# Mutating a minibinder against a maleylpyruvate isomerase domain

The target is a Mycobacteriales protein annotated as containing a mycothiol-dependent maleylpyruvate isomerase metal-binding domain. Its site combines helical surfaces with several loops, and the binder is a helical protein of 83 residues. All structures and binding outcomes here come from a prediction model, with nothing measured.

Target sequence: MTVTDADLRLLSRATDGFGAVLARTDLTGDDASRCAGWTFRDVANHVLGGAIRYEHYFAGGDPAEVAWSRTHDHAGDDAAAAHRRLSAALDARIVGHRDSAITLHHPLADIDVPTLLVLRVQELVLHGWDIASVAAPAVAIDPELGAFLLERGAPVRALLRDHGALGPASDAGTSDAGDSLTARVLAAWGRGL

Starting binder: SDEEIRRIIDRLAALVAEQFGPEGANVIRGAEGLMRRIIRRYPARFAAIARRGRPEDLTGMQRISLFDLLLVARDHQRRRRAQ

At the start, binder helix 5 runs across the site, meeting target residues that include Trp38, Arg70, Pro107 and Leu108. Helix 4 reaches the target's Gly37 loop, and helix 1 its Gly164 loop. Each step mutates the best design so far.

## Helix 5 and the Gly37 loop

Step 1 combines p.Ile64Val and p.Gln77Glu in helix 5. Binder Ile64 grazes target His46 and Ala165, while Gln77 has no consistent contact. Relative to the starting design, the pair seems to favor complex formation in the model, so both are carried forward. Val64 grazes only His46, Glu77 stays off the target, and binder Arg45 gains a hydrogen bond to the backbone of target Gly37. The smaller valine may let the binder settle differently, but neither mutation can be credited separately.

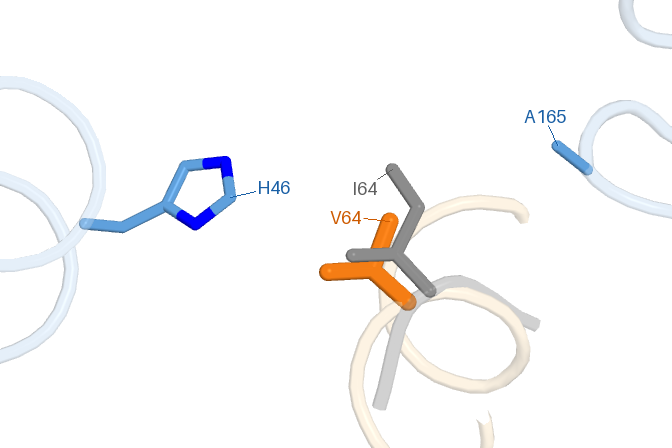
Binder p.Ile64Val beside target His46 and Ala165, with the old side chain gray, the new one orange and target residues blue. Dashes in these pictures mark polar contacts in a single prediction; only those that persist from model to model count as bonds in the text.

Step 2 makes p.Phe67Met and p.Asp75Met. Binder Phe67 rests on target Pro107 and Leu108, and Asp75 on Ala64 and Ala67. This variant is predicted to associate less readily than the best design so far and is dropped. Met67 retains only Leu108, and Met75 only Ala64. A flexible chain may cover the Pro107 patch less well than a flat ring, though either mutation could be responsible.

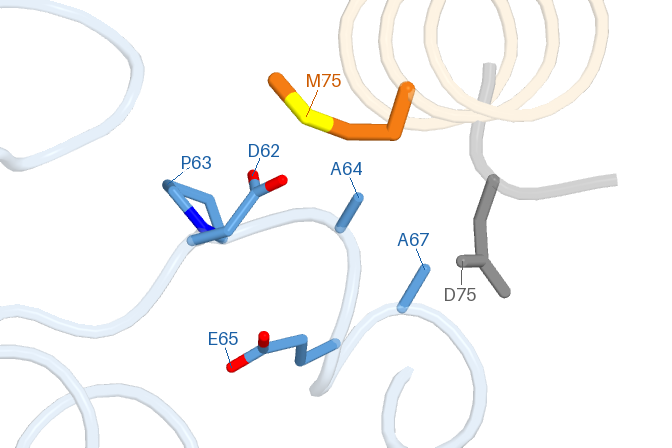
Binder p.Asp75Met with target Asp62, Pro63, Ala64, Glu65 and Ala67.

Step 3 pairs p.Arg45Met in helix 4 with p.Glu56Lys in a loop. Besides its hydrogen bond, binder Arg45 lies against target Gly37 and Trp38 and forms a salt bridge with Asp42. Glu56 just brushes target Pro168. With these mutations, predicted affinity falls sharply, and both are discarded. The model cannot place the binder reliably. Methionine can supply neither arginine's charge nor its hydrogen bond, which is a likely cause, but the charge reversal at 56 may contribute.

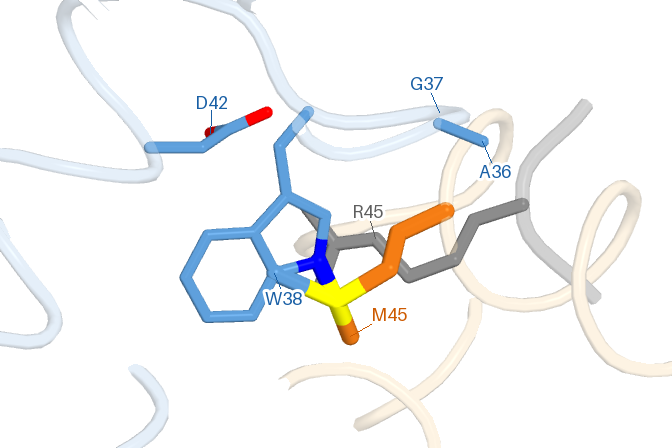
Binder p.Arg45Met with target Ala36, Gly37, Trp38 and Asp42.

Step 4 tries p.Ala50Ser and p.Phe67Arg. Binder Ala50, in helix 4, makes no regular target contact, whereas Phe67 covers target Pro107 and Leu108. Per the model, binding moves far downward, and the pair is dropped. No dependable bound arrangement emerges. A charge on that nonpolar patch is the natural suspect, although this step cannot exclude an effect of the serine.

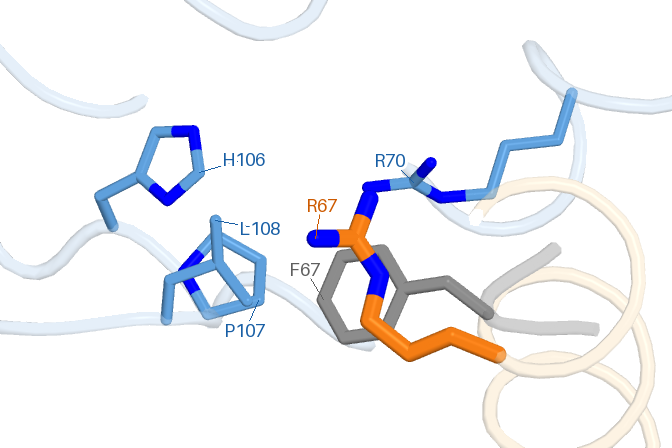
Binder p.Phe67Arg with target Arg70, His106, Pro107 and Leu108.

## Along helix 5 and across to helix 1

Step 5 is p.Asp75Glu alone, at the binder residue lying against target Ala64 and Ala67. Relative to the best design so far, it seems to disfavor the modelled complex, so Asp75 stays. Glu75 touches the same alanines with the same charge, leaving the loss unexplained by the contacts.

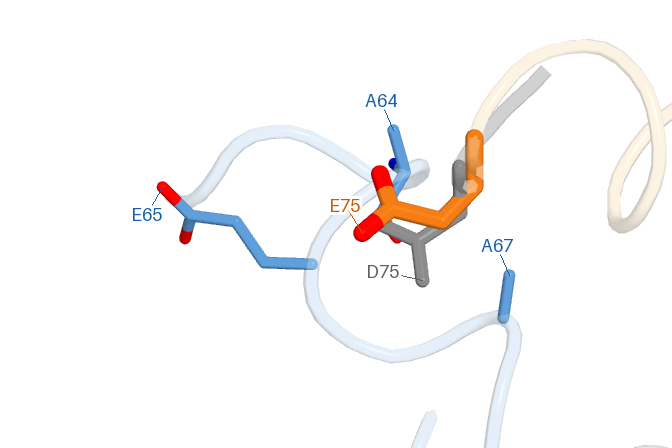
Binder p.Asp75Glu with target Ala64, Glu65 and Ala67.

Step 6, p.Leu71Thr, changes a binder residue that sits against target Arg70 and Pro107. The variant is expected to associate much less readily than the best design so far and is rejected. Thr71 keeps Arg70 but loses Pro107, and the hydrogen bond from binder Arg45 to target Gly37 disappears too. Threonine is probably too short and polar to fill this space, and the distant loss suggests that the whole binder shifts.

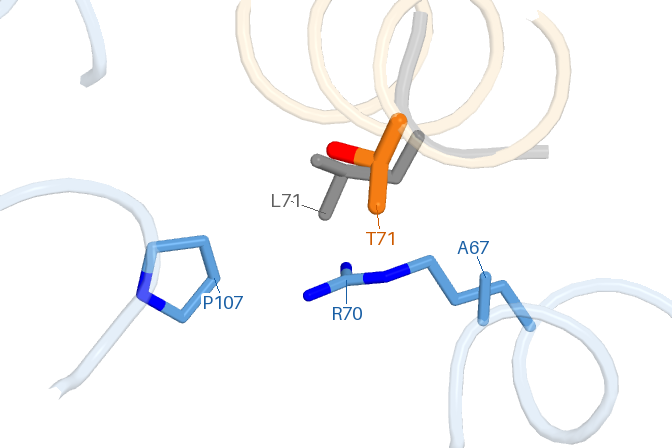
Binder p.Leu71Thr with target Ala67, Arg70 and Pro107.

Step 7 is p.Met61Glu. Binder Met61 nestles among target Cys35, Trp38, His46 and His127. With this mutation, computed affinity drops steeply, so methionine remains. The binder no longer has a trustworthy position on the target. Methionine can mold itself to sulfur and aromatic rings, whereas a carboxylate would probably pay heavily for shedding its water there.

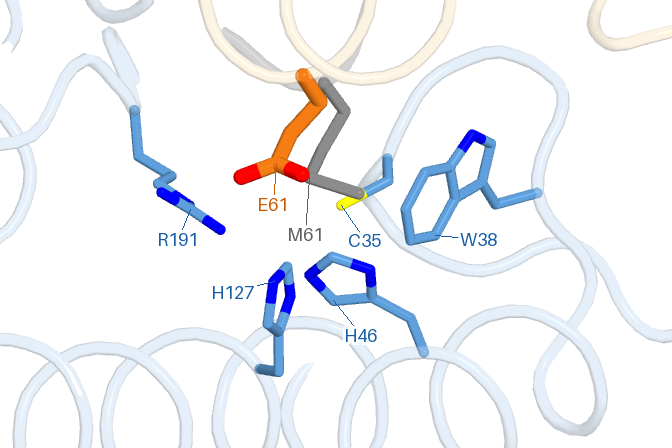
Binder p.Met61Glu with target Cys35, Trp38, His46, His127 and Arg191.

Step 8 makes p.Phe20Trp in helix 1, where binder Phe20 lightly touches target His163. Per the model, binding moves well downward, and the mutation is dropped. Trp20 donates a hydrogen bond to the His163 backbone, but binder Gln19 loses one to the backbone of target Gly164. The larger ring may displace helix 1 from this loop, so a new hydrogen bond need not be a net gain.

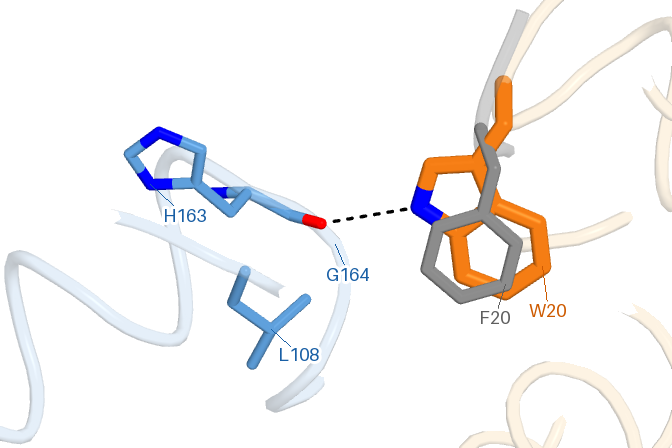
Binder p.Phe20Trp with target Leu108, His163 and Gly164.

## Helix 4 and the Arg70–Pro107 surface

Step 9, p.Arg51Ala, shortens a helix 4 side chain with no persistent target contact. Relative to the best design so far, it seems to favor the predicted complex and is carried forward. Ala51 also stays off the target, so contacts offer no explanation. Alanine may stabilize the helix, or removing a charge may help this arginine-rich binder.

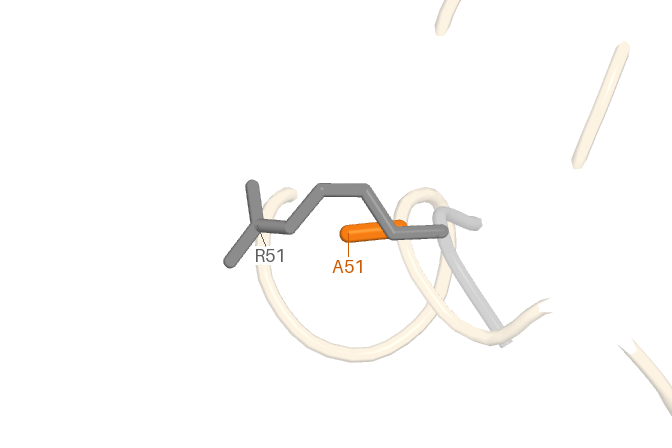
Binder p.Arg51Ala, with no target residue near enough to draw.

Step 10 is p.Leu71Ile, again at the binder residue against target Arg70 and Pro107. The variant is predicted to associate about as readily as the best design so far, which keeps its leucine. Ile71 preserves both contacts and adds target Ala67. Since isoleucine branches like threonine, the loss in step 6 more likely reflects size or polarity than branching.

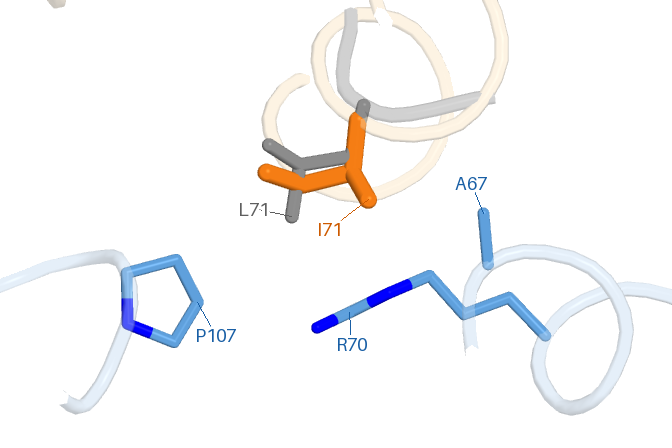
Binder p.Leu71Ile with target Ala67, Arg70 and Pro107.

Step 11 makes p.Ala44Leu in helix 4, where binder Ala44 skims target Gly37. With this mutation, modelled affinity falls, and alanine is retained. Leu44 still only skims Gly37, so the added bulk buys no packing. The contacts do not show why it does harm.

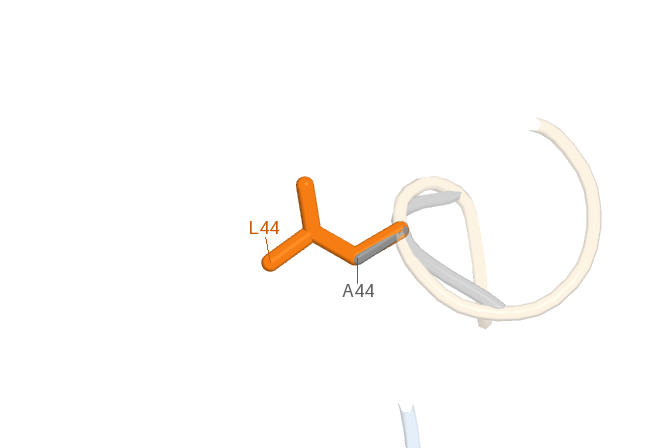
Binder p.Ala44Leu, with no target residue close enough to be shown.

Step 12 tries p.Leu71Met, replacing the binder leucine beside target Arg70 and Pro107. Per the model, binding moves upward, and the mutation is kept. Met71 holds both contacts and extends to target Pro63, while binder Phe67 now also meets Arg70. The longer, unbranched chain probably stays suitably nonpolar while reaching surface that the other side chains miss.

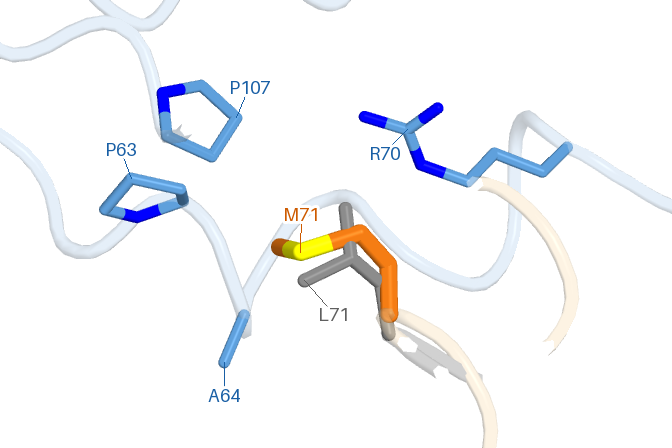
Binder p.Leu71Met with target Pro63, Ala64, Arg70 and Pro107.

Step 13 is p.Pro43Ala, at a helix 4 position without a lasting target contact. Relative to the best design so far, it seems to leave predicted complex formation essentially unaffected, so Pro43 stays. Ala43 makes no contact either, and the proline's rigidity appears dispensable.

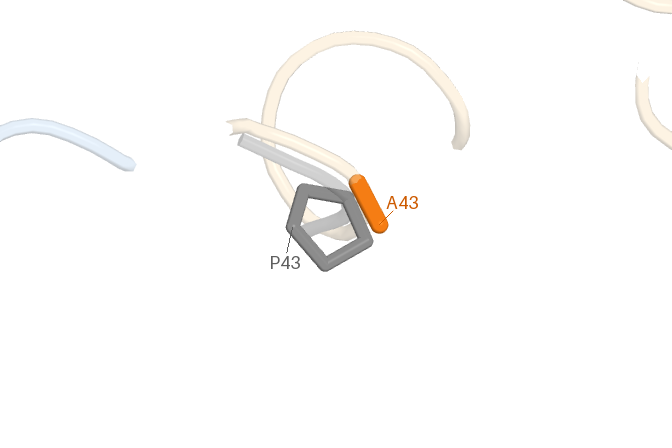
Binder p.Pro43Ala, with no target residue within drawing range.

Step 14 makes p.Phe67Arg by itself. Binder Phe67 now lies against target Arg70, Pro107 and Leu108. The variant is predicted to associate far less readily than the best design so far and is discarded. Arg67 merely grazes Leu108. Elsewhere, binder Phe20 loses target Gly164, Arg63 loses Leu166, and Arg45 loses its hydrogen bond to Gly37. Arginine alone is therefore enough for a large loss, probably because it puts positive charge on a nonpolar patch beside target Arg70.

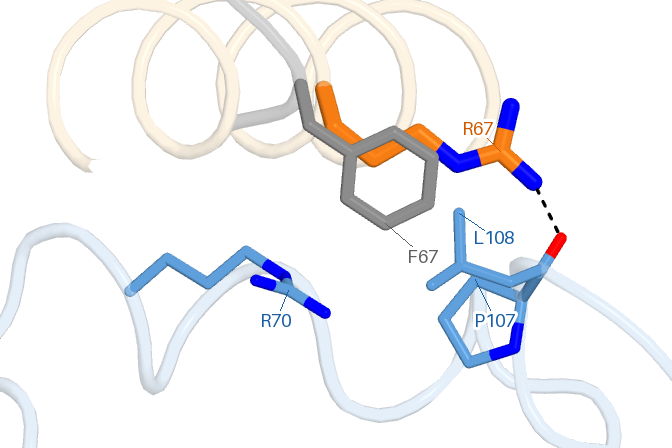
Binder p.Phe67Arg with target Arg70, Pro107 and Leu108.

Step 15 combines p.Ala48Leu and p.Asp75Glu. Binder Ala48, in helix 4, has no stable target contact, and Asp75 at this point touches target Ala67. With the pair, predicted affinity stays roughly where it was, and neither is adopted. Leu48 reaches target Ala36, and Glu75 meets Ala64 as well as Ala67. Leucine might offset the glutamate penalty from step 5, but the rest of the binder has also changed since then.

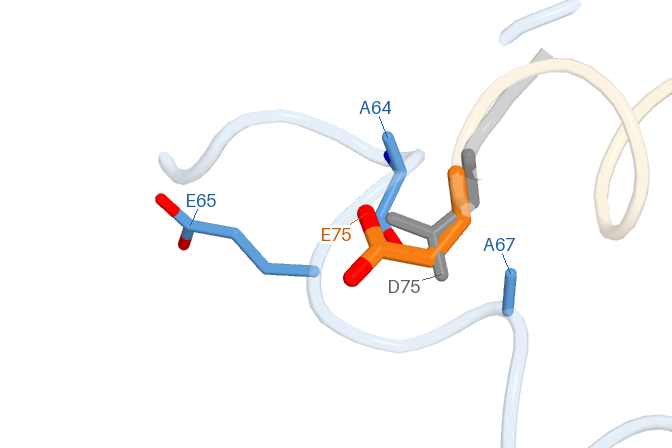
Binder p.Asp75Glu with target Ala64, Glu65 and Ala67.

## The whole interface

The overall best design comes from step 12 and carries p.Arg51Ala, p.Ile64Val, p.Leu71Met and p.Gln77Glu. It is predicted to bind far better than the starting design, with a confidently modelled interface.

Final binder: SDEEIRRIIDRLAALVAEQFGPEGANVIRGAEGLMRRIIRRYPARFAAIAARGRPEDLTGMQRVSLFDLLMVARDHERRRRAQ

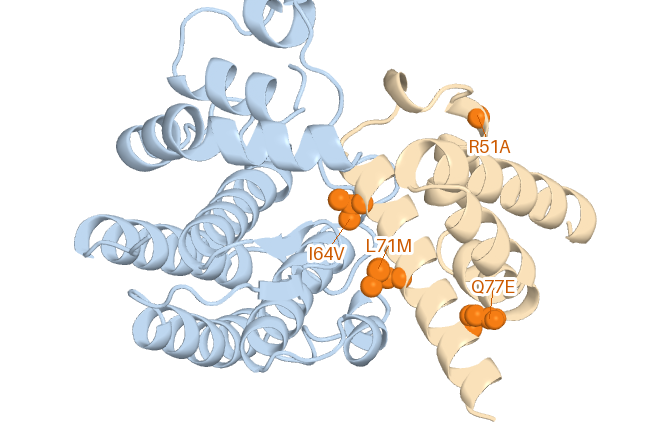
The final complex, with the target pale blue, the binder pale orange and side chains that differ from the start as orange spheres.

The predictions favor nonpolar side chains at three binder positions in helix 5. These are methionine at 61 among target Cys35, Trp38, His46 and His127, phenylalanine at 67 over Pro107 and Leu108, and methionine at 71 spanning Pro63, Arg70 and Pro107. Leucine and isoleucine also serve at 71, though less well.

Around them, the predictions support keeping binder Arg45 for target Gly37 and Asp42, although it was only replaced as part of a pair. The final model also has binder Asp68 in a salt bridge with target Arg70, Ser65 hydrogen-bonded to Trp38, and Arg63 along Ala165 to Gly167, all untested by mutation.

Away from the main contacts, the predictions favor alanine at binder position 51, and Val64 together with Glu77. They argue against glutamate at 61, arginine at 67, threonine at 71, and extra bulk at 20 or 44, and they give no reason to lengthen Asp75.